Q: How can a small helical binder cover exposed aromatic and aliphatic side chains while also satisfying the charges and backbone groups among them? That is the problem at this site on a bacterial molybdopterin synthase sulfur carrier subunit.

The target sequence is: MTSAADRTHERETHVTVHYWAAARAAAGVASEKFAVDGPLTLAELVRRVVDAHPGSDVERVVGVCSVLVGEQPVGSQDPGAVVVHPGDVVELLPPFAGG

The starting minibinder, 89 residues long, is: SNAERKATEAGLSAIKKAVASIAFELAARPGMTLGSYAKEISAYAKELVKQVEEETGRKIAYTLTFKEENGKLSMTMKPRAVGPLPKNQ

Co-folded model of the target and the binder:
């Protein structure tokens, strides 16, 4: 059981944010890891994303992104009600330029 | 290696999910034509694929299929890794 407790669960102490297209340009990196103590809301994660990039376009771009948490689109759900777990990957997908 | 394969598989999955998400939003727009739908999705898919190629070092081939049935626009994307990314020099 120590080996089972030593599995990916215990080593998963971060959430990864993956920035696509204009979000990558605004953030200056393709992905970023945020240390977490356990599950957090998407709203809190987004706040951390914005705070990590002061003076950039990240806040504006993230505000118009479609968001995926793992395999699940967030859609119109309240970000304060969406739970993100350690080890999750959150995808930030900005809209088309034509939109 | 196992790590490289997992990274490639994650990138392919992310492309499919990302393109599908944008395609869903475009299909819901009033007045969207099949031609504009295909053009916009193709341009975005190309950009997303290029990003995954940069992240993984793998050349990504893909197909896009577009159709309109009963007034509903839809698409399918099938990406696959086809080898290491070619080196220019």

A: It has to match both shape and polarity, since burying a polar group without a partner is costly. Here the binder's first two helices face the target. All the structures and binding effects that follow are computed predictions, and none is measured. Each round is compared with the parent, the best design up to that point.

Q: Round one changes the binder's Phe24 to Ala in helix 1 and Ala43 to Glu in helix 2. Neither original residue touches the target consistently. What happens?

A: The variant ranks about the same, so the parent stays. Ala24 finds no steady partner, and Glu43 rests against target Phe96 with no evident net gain.

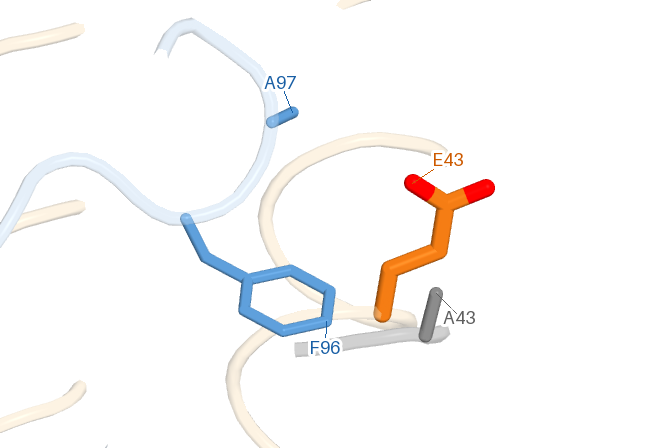
Ala43 to Glu beside target Phe96 and Ala97, with the old side chain gray, the new one orange and target residues blue. Here and below, any dashes link polar atoms that lie close in one sampled model; a bond that most other predictions lack is treated as absent in the text.

Q: Ser21, in helix 1, only grazes target Ser66 and Leu93. What about Ser21 to Leu?

A: It is predicted to boost binding and is carried forward. Leucine sits against target Ser66, Leu68, Pro73 and Leu93, probably covering a largely nonpolar patch that serine is too small and polar to use.

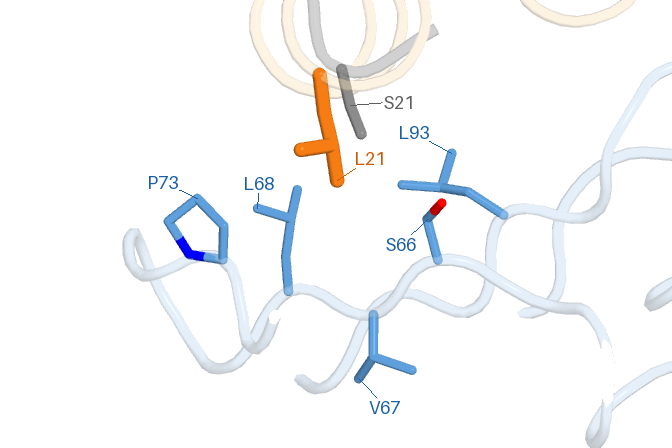
Ser21 to Leu among target Ser66, Leu68, Pro73 and Leu93.

Q: Gln51, in helix 2, hydrogen bonds to the backbone of target Tyr19 and Ala21 and lies against Trp20 and Arg24. How does Gln51 to Trp fare?

A: Predicted affinity is far lower, and no reliable pose emerges. A bulky indole presumably cannot reproduce the bonds of an amide, which both donates and accepts.

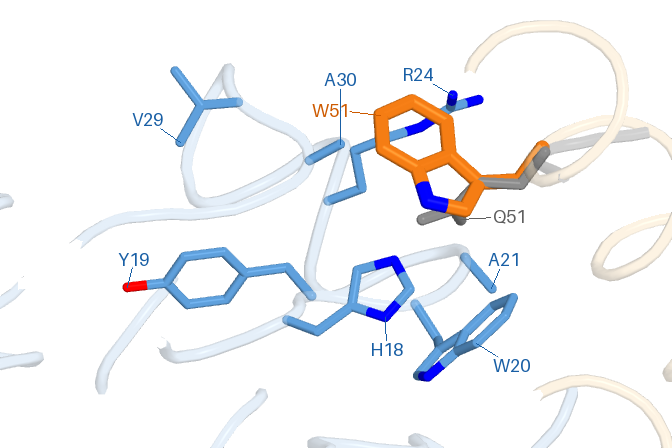
Gln51 to Trp, laid onto the parent's pose, with target Tyr19, Trp20, Ala21 and Arg24.

Q: Round four pairs Lys17 to Arg in helix 1 with Glu47 to Val in helix 2. The lysine forms a salt bridge with target Glu71, while the glutamate just brushes target Ala21. And the result?

A: The pair ranks higher and becomes the parent. Arg17 still touches target Glu71 but forms its salt bridge with Glu91, and Val47 meets target Phe96. Arginine's reach and valine's nonpolar surface could each help, but their effects are not separated.

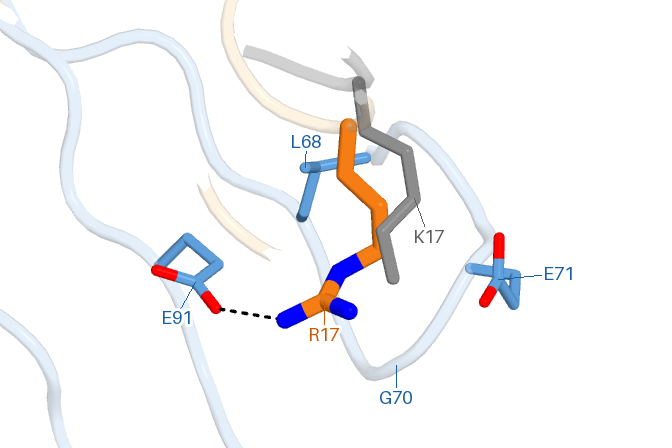
Lys17 to Arg near target Leu68, Gly70, Glu71 and Glu91.

Q: What about Gln51 to Tyr, putting a smaller ring than tryptophan's where the amide bonds to the target backbone?

A: This is far less likely to bind, by the model, and has no dependable placement. Tyrosine's hydroxyl can hydrogen bond, but the rigid ring probably holds it away from the positions the amide occupies.

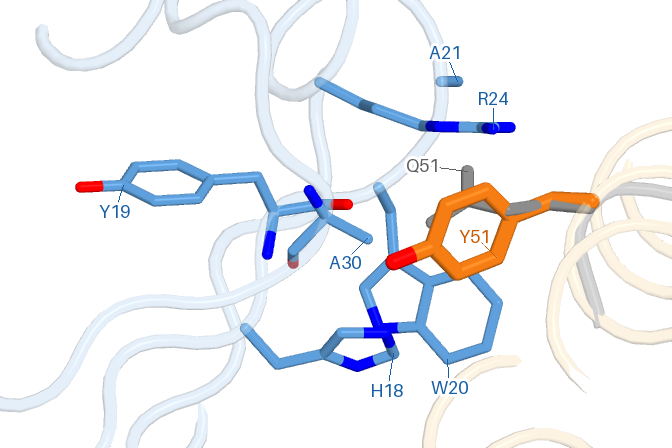
Tyr replacing Gln51, laid onto the parent's pose, with target Tyr19, Trp20 and Ala21.

Q: Further along helix 2, Glu54 forms a salt bridge with target Arg24, and Glu55 hydrogen bonds to target His18 and touches Ala30. What follows from Glu54 to Tyr with Glu55 to Asp?

A: Together they are predicted to destabilize the complex severely, leaving its geometry uncertain. Tyrosine removes a charge and aspartate shortens the reach, so either may be responsible.

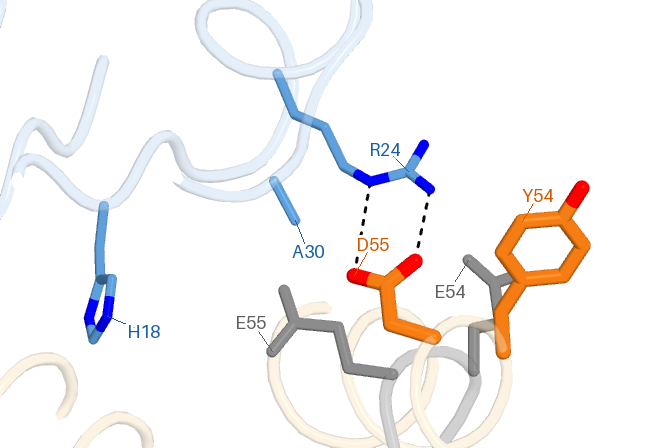
Glu54 to Tyr and Glu55 to Asp near target His18, Arg24 and Ala30.

Q: Ile22, in helix 1, leans on target Leu93. How does Ile22 to Arg compare?

A: It ranks lower, so isoleucine stays. Arginine contacts target Pro95 and Phe96 instead, nonpolar neighbors that likely offer its charge too little compensation for lost water.

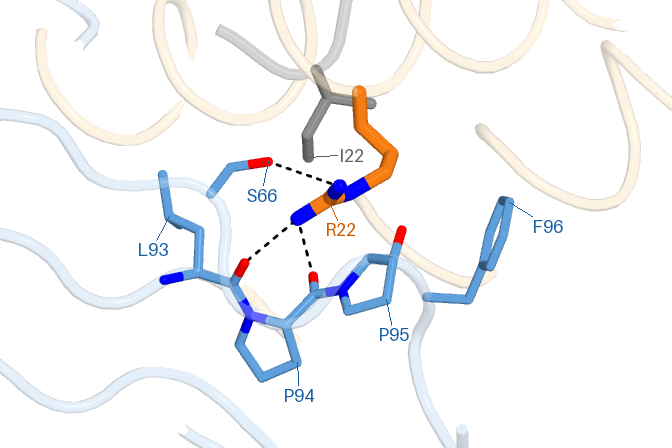
Ile22 to Arg beside target Leu93, Pro95 and Phe96.

Q: Round eight is Glu55 to Gln, at the residue that bonds to target His18 and touches Ala30. What does that do?

A: Predicted affinity is higher, and the mutation is kept. Gln55 retains the contact with target Ala30 but loses the hydrogen bond. Elsewhere, binder Leu21 gains target Val67, while binder Arg17 and Ala18 lose their packing against target Glu71 and Leu93, respectively. These contacts do not clearly explain the gain, though a neutral amide may be cheaper to shield from water.

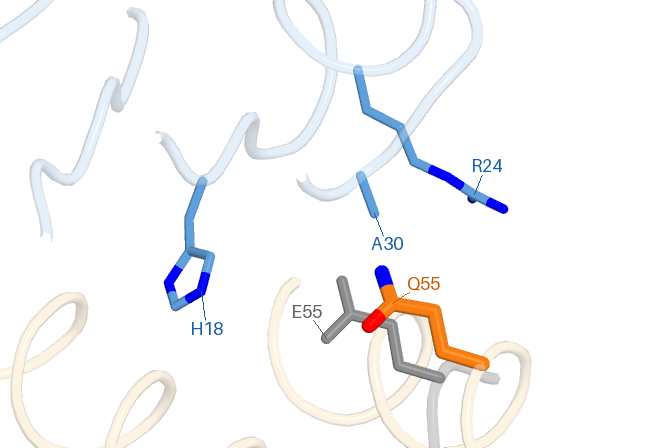
Glu55 to Gln with target His18, Arg24 and Ala30.

Q: Binder Leu21 now spans target Ser66, Val67, Leu68, Pro73 and Leu93. What about Leu21 to Val?

A: That is predicted to diminish binding sharply. Valine keeps only Leu68 and Leu93 of that patch, and nearby contacts shift, with binder Phe24 leaving target Pro73 and binder Ile22 leaving target Leu93. Valine appears too short to bridge the gap.

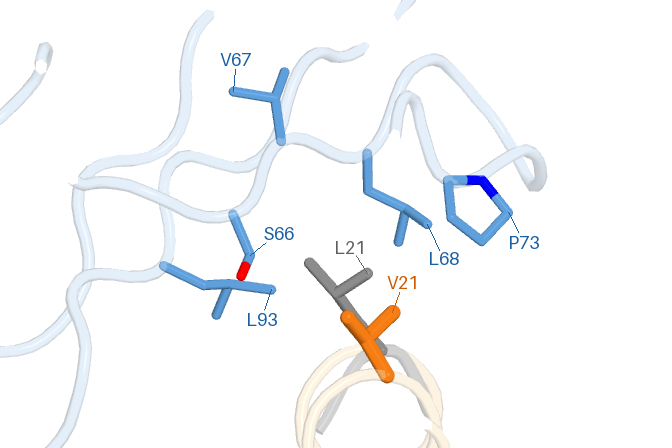
Leu21 to Val among target Ser66, Val67, Leu68, Pro73 and Leu93.

Q: Next come Ile15 to Tyr in helix 1 and Tyr44 to Trp in helix 2. Ile15 hardly reaches target Trp20, and Tyr44 lies against target Phe96. How does the pair do?

A: It is predicted to stabilize the complex, and both mutations enter the parent. Tyr15 remains peripheral, whereas Trp44 covers target Leu93, Pro95 and Phe96. Binder Glu25 also settles against target Ser66, while binder Leu21 gives up target Leu93. The broader indole is a plausible cause, although it is not tested alone.

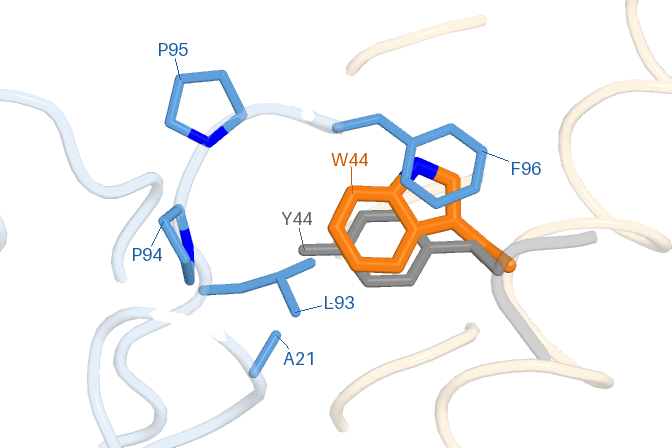
Tyr44 to Trp beside target Leu93, Pro95 and Phe96.

Q: Binder Arg17 now touches target Leu68, bonds to the backbone of Gly70 and Val89, and forms salt bridges with Glu71 and Glu91. Binder Tyr15 skims target Trp20. What about Tyr15 to His with Arg17 to Met?

A: The variant ranks far lower, without a trustworthy pose. Methionine cannot sustain arginine's polar network, which is a likely cost, but the histidine may contribute too.

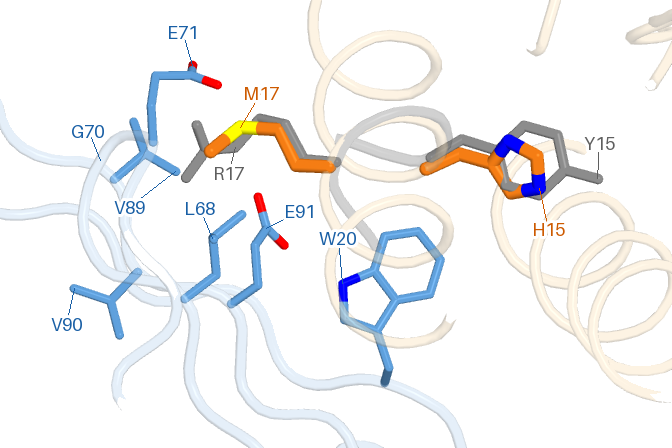
Tyr15 to His and Arg17 to Met, laid onto the parent's pose, with target Trp20, Glu71 and Glu91.

Q: And Leu21 to Phe, where leucine currently meets target Ser66, Val67, Leu68 and Pro73?

A: Predicted affinity is much lower. The ring contacts target Ser66, Leu68, Pro73 and Leu93. Meanwhile binder Arg17 loses its contact with target Leu68, its bond to Gly70 and its salt bridge to Glu71, which it now merely rests against. The extra bulk seems to disturb this neighbor one helical turn away.

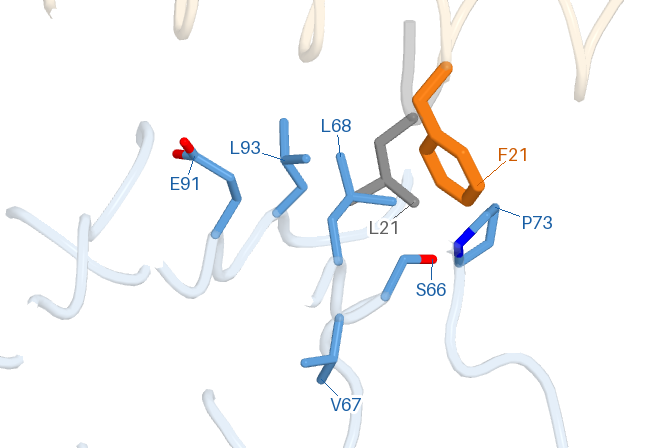
Leu21 to Phe among target Ser66, Leu68, Pro73 and Leu93.

Q: Round thirteen is Gln51 to Ile, a compact hydrophobic residue in place of the amide that bonds to target Tyr19 and Ala21. What is predicted?

A: A large loss of binding is predicted, with no convincing arrangement of the complex. Since isoleucine shares this result with both aromatics, missing backbone hydrogen bonds are a better common explanation than bulk.

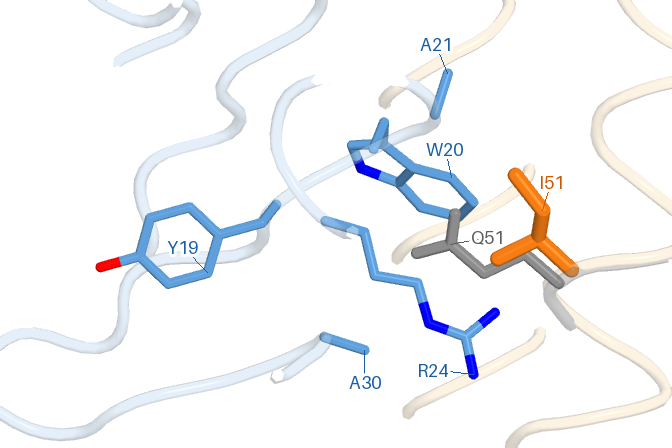
Gln51 to Ile, laid onto the parent's pose, with target Tyr19, Trp20 and Ala21.

Q: Binder Gln55 touches target Ala30. What does Gln55 to Glu do in the present parent?

A: It makes the design less likely to bind, by the model. Glutamate regains the hydrogen bond to target His18, but binder Arg17 loses its backbone bonds to target Gly70 and Val89, and binder Ala14 leaves target Trp20. Glutamine thus leads in two backgrounds, suggesting that this hydrogen bond does not repay the accompanying costs.

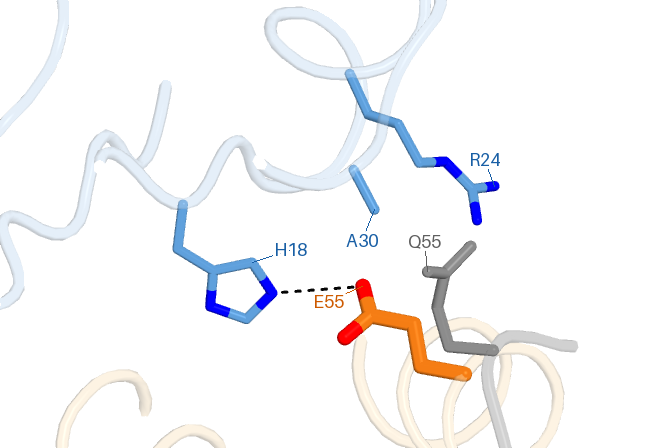
Gln55 to Glu with target His18, Arg24 and Ala30.

Q: In helix 2, Trp44 covers target Leu93, Pro95 and Phe96, and Leu48 touches target Trp20 and Leu93. How about Trp44 to Tyr with Leu48 to Ala?

A: They are predicted to destabilize the complex greatly. Tyr44 misses target Pro95, and Ala48 keeps only target Trp20. Helix 1 picks up some contacts, but apparently too little to offset shrinking two hydrophobic side chains. Each mutation's share is unknown.

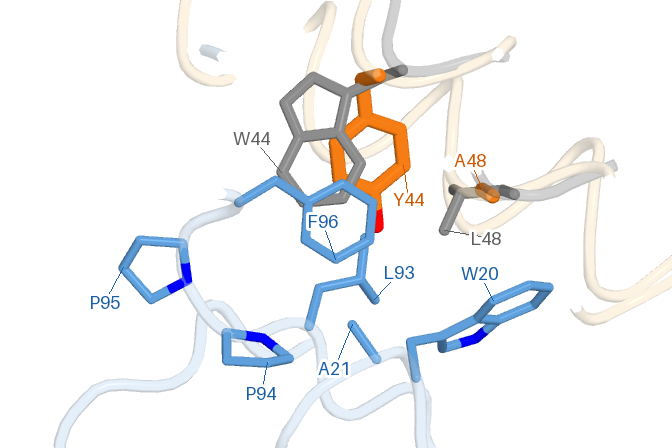
Trp44 to Tyr and Leu48 to Ala near target Trp20, Leu93, Pro95 and Phe96.

Q: What about Arg17 to Met alone, at the residue linked to the target's backbone, Glu71 and Glu91?

A: It ranks lower. Methionine lies against target Leu68 and Glu91 without hydrogen bonds or salt bridges, which supports a role for arginine's polar tip. The drop is milder than in round eleven, so binder His15 probably adds to the damage there.

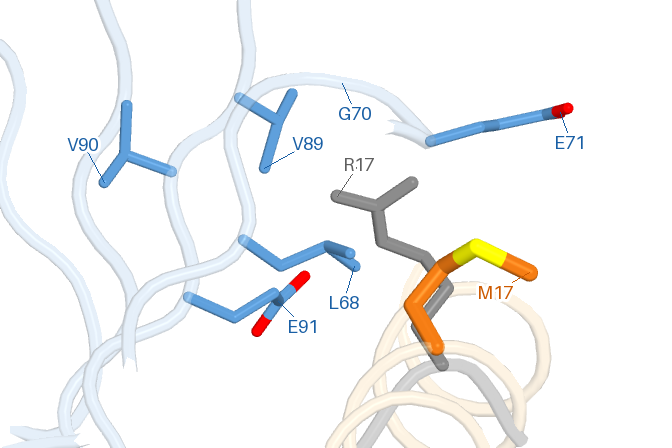
Arg17 to Met near target Leu68, Gly70, Glu71 and Glu91.

Q: And Tyr15 to Phe, where the tyrosine only brushes target Trp20?

A: Predicted affinity is essentially unchanged, and tyrosine stays. Phenylalanine makes the same marginal contact, so the hydroxyl appears dispensable.

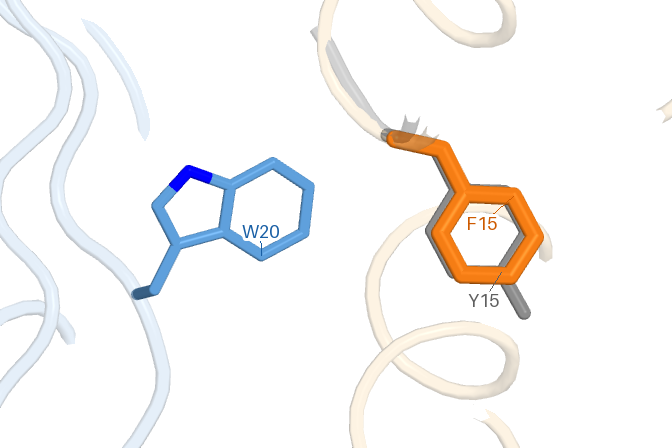
Tyr15 to Phe beside target Trp20.

Q: In helix 1, Ala18 touches target Trp20, and Leu21 occupies the patch around target Leu68. What comes of Ala18 to Tyr with Leu21 to Asn?

A: The pair is predicted to diminish binding greatly, and the binder adopts a different pose. Tyr18 contacts target Trp20, Ala21, Leu93 and Pro94, bonding to the Pro94 backbone, while Asn21 has no lasting partner. The large ring may displace the helix, the loss of leucine may release it, or both.

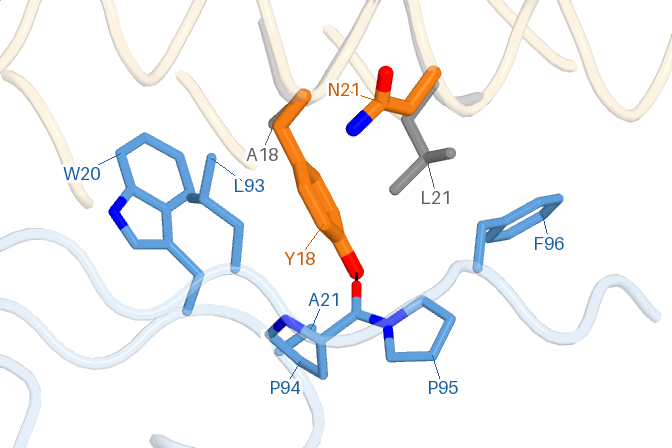
Ala18 to Tyr and Leu21 to Asn, with the parent laid onto the variant's pose, near target Trp20, Ala21, Leu93 and Pro94.

Q: Which design ranks highest overall?

A: The parent from round ten, which ranks far above the start and has a confidently predicted interface. It carries Ile15 to Tyr, Lys17 to Arg, Ser21 to Leu, Tyr44 to Trp, Glu47 to Val and Glu55 to Gln.

Its sequence is: SNAERKATEAGLSAYKRAVALIAFELAARPGMTLGSYAKEISAWAKVLVKQVEEQTGRKIAYTLTFKEENGKLSMTMKPRAVGPLPKNQ

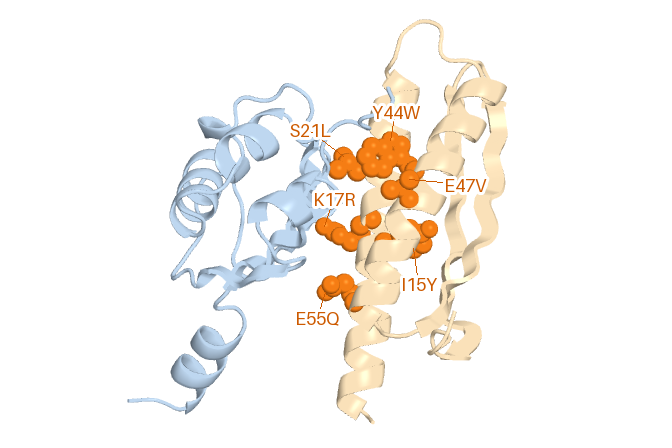
The whole complex, with the target pale blue, the binder pale orange and side chains that differ from the start as orange spheres.

Q: So what does this target want from a binder?

A: The predictions favor fitted hydrophobic packing flanked by polar anchors. On the binder, the clearest preferences are Gln51, whose amide bonds to the target backbone, Arg17, which engages both backbone and acidic side chains, and Leu21, which outranks serine, valine and phenylalanine. Neutral glutamine is preferred to glutamate at binder position 55.

The favored design also covers target Trp20, Leu93, Pro95 and Phe96 with binder Ile22, Trp44, Val47, Leu48 and Val52, keeps small alanines at binder positions 14 and 18, and pairs binder Glu54 with target Arg24. Apart from Ile22, these choices rest on paired mutations or contacts alone, so they are less certain.

The predictions argue against aromatic or aliphatic replacements at binder position 51, a change of size at 21, a positive charge at 22 and loss of the charged tip at 17. They also favor judging any added contact by what happens to the rest of the interface.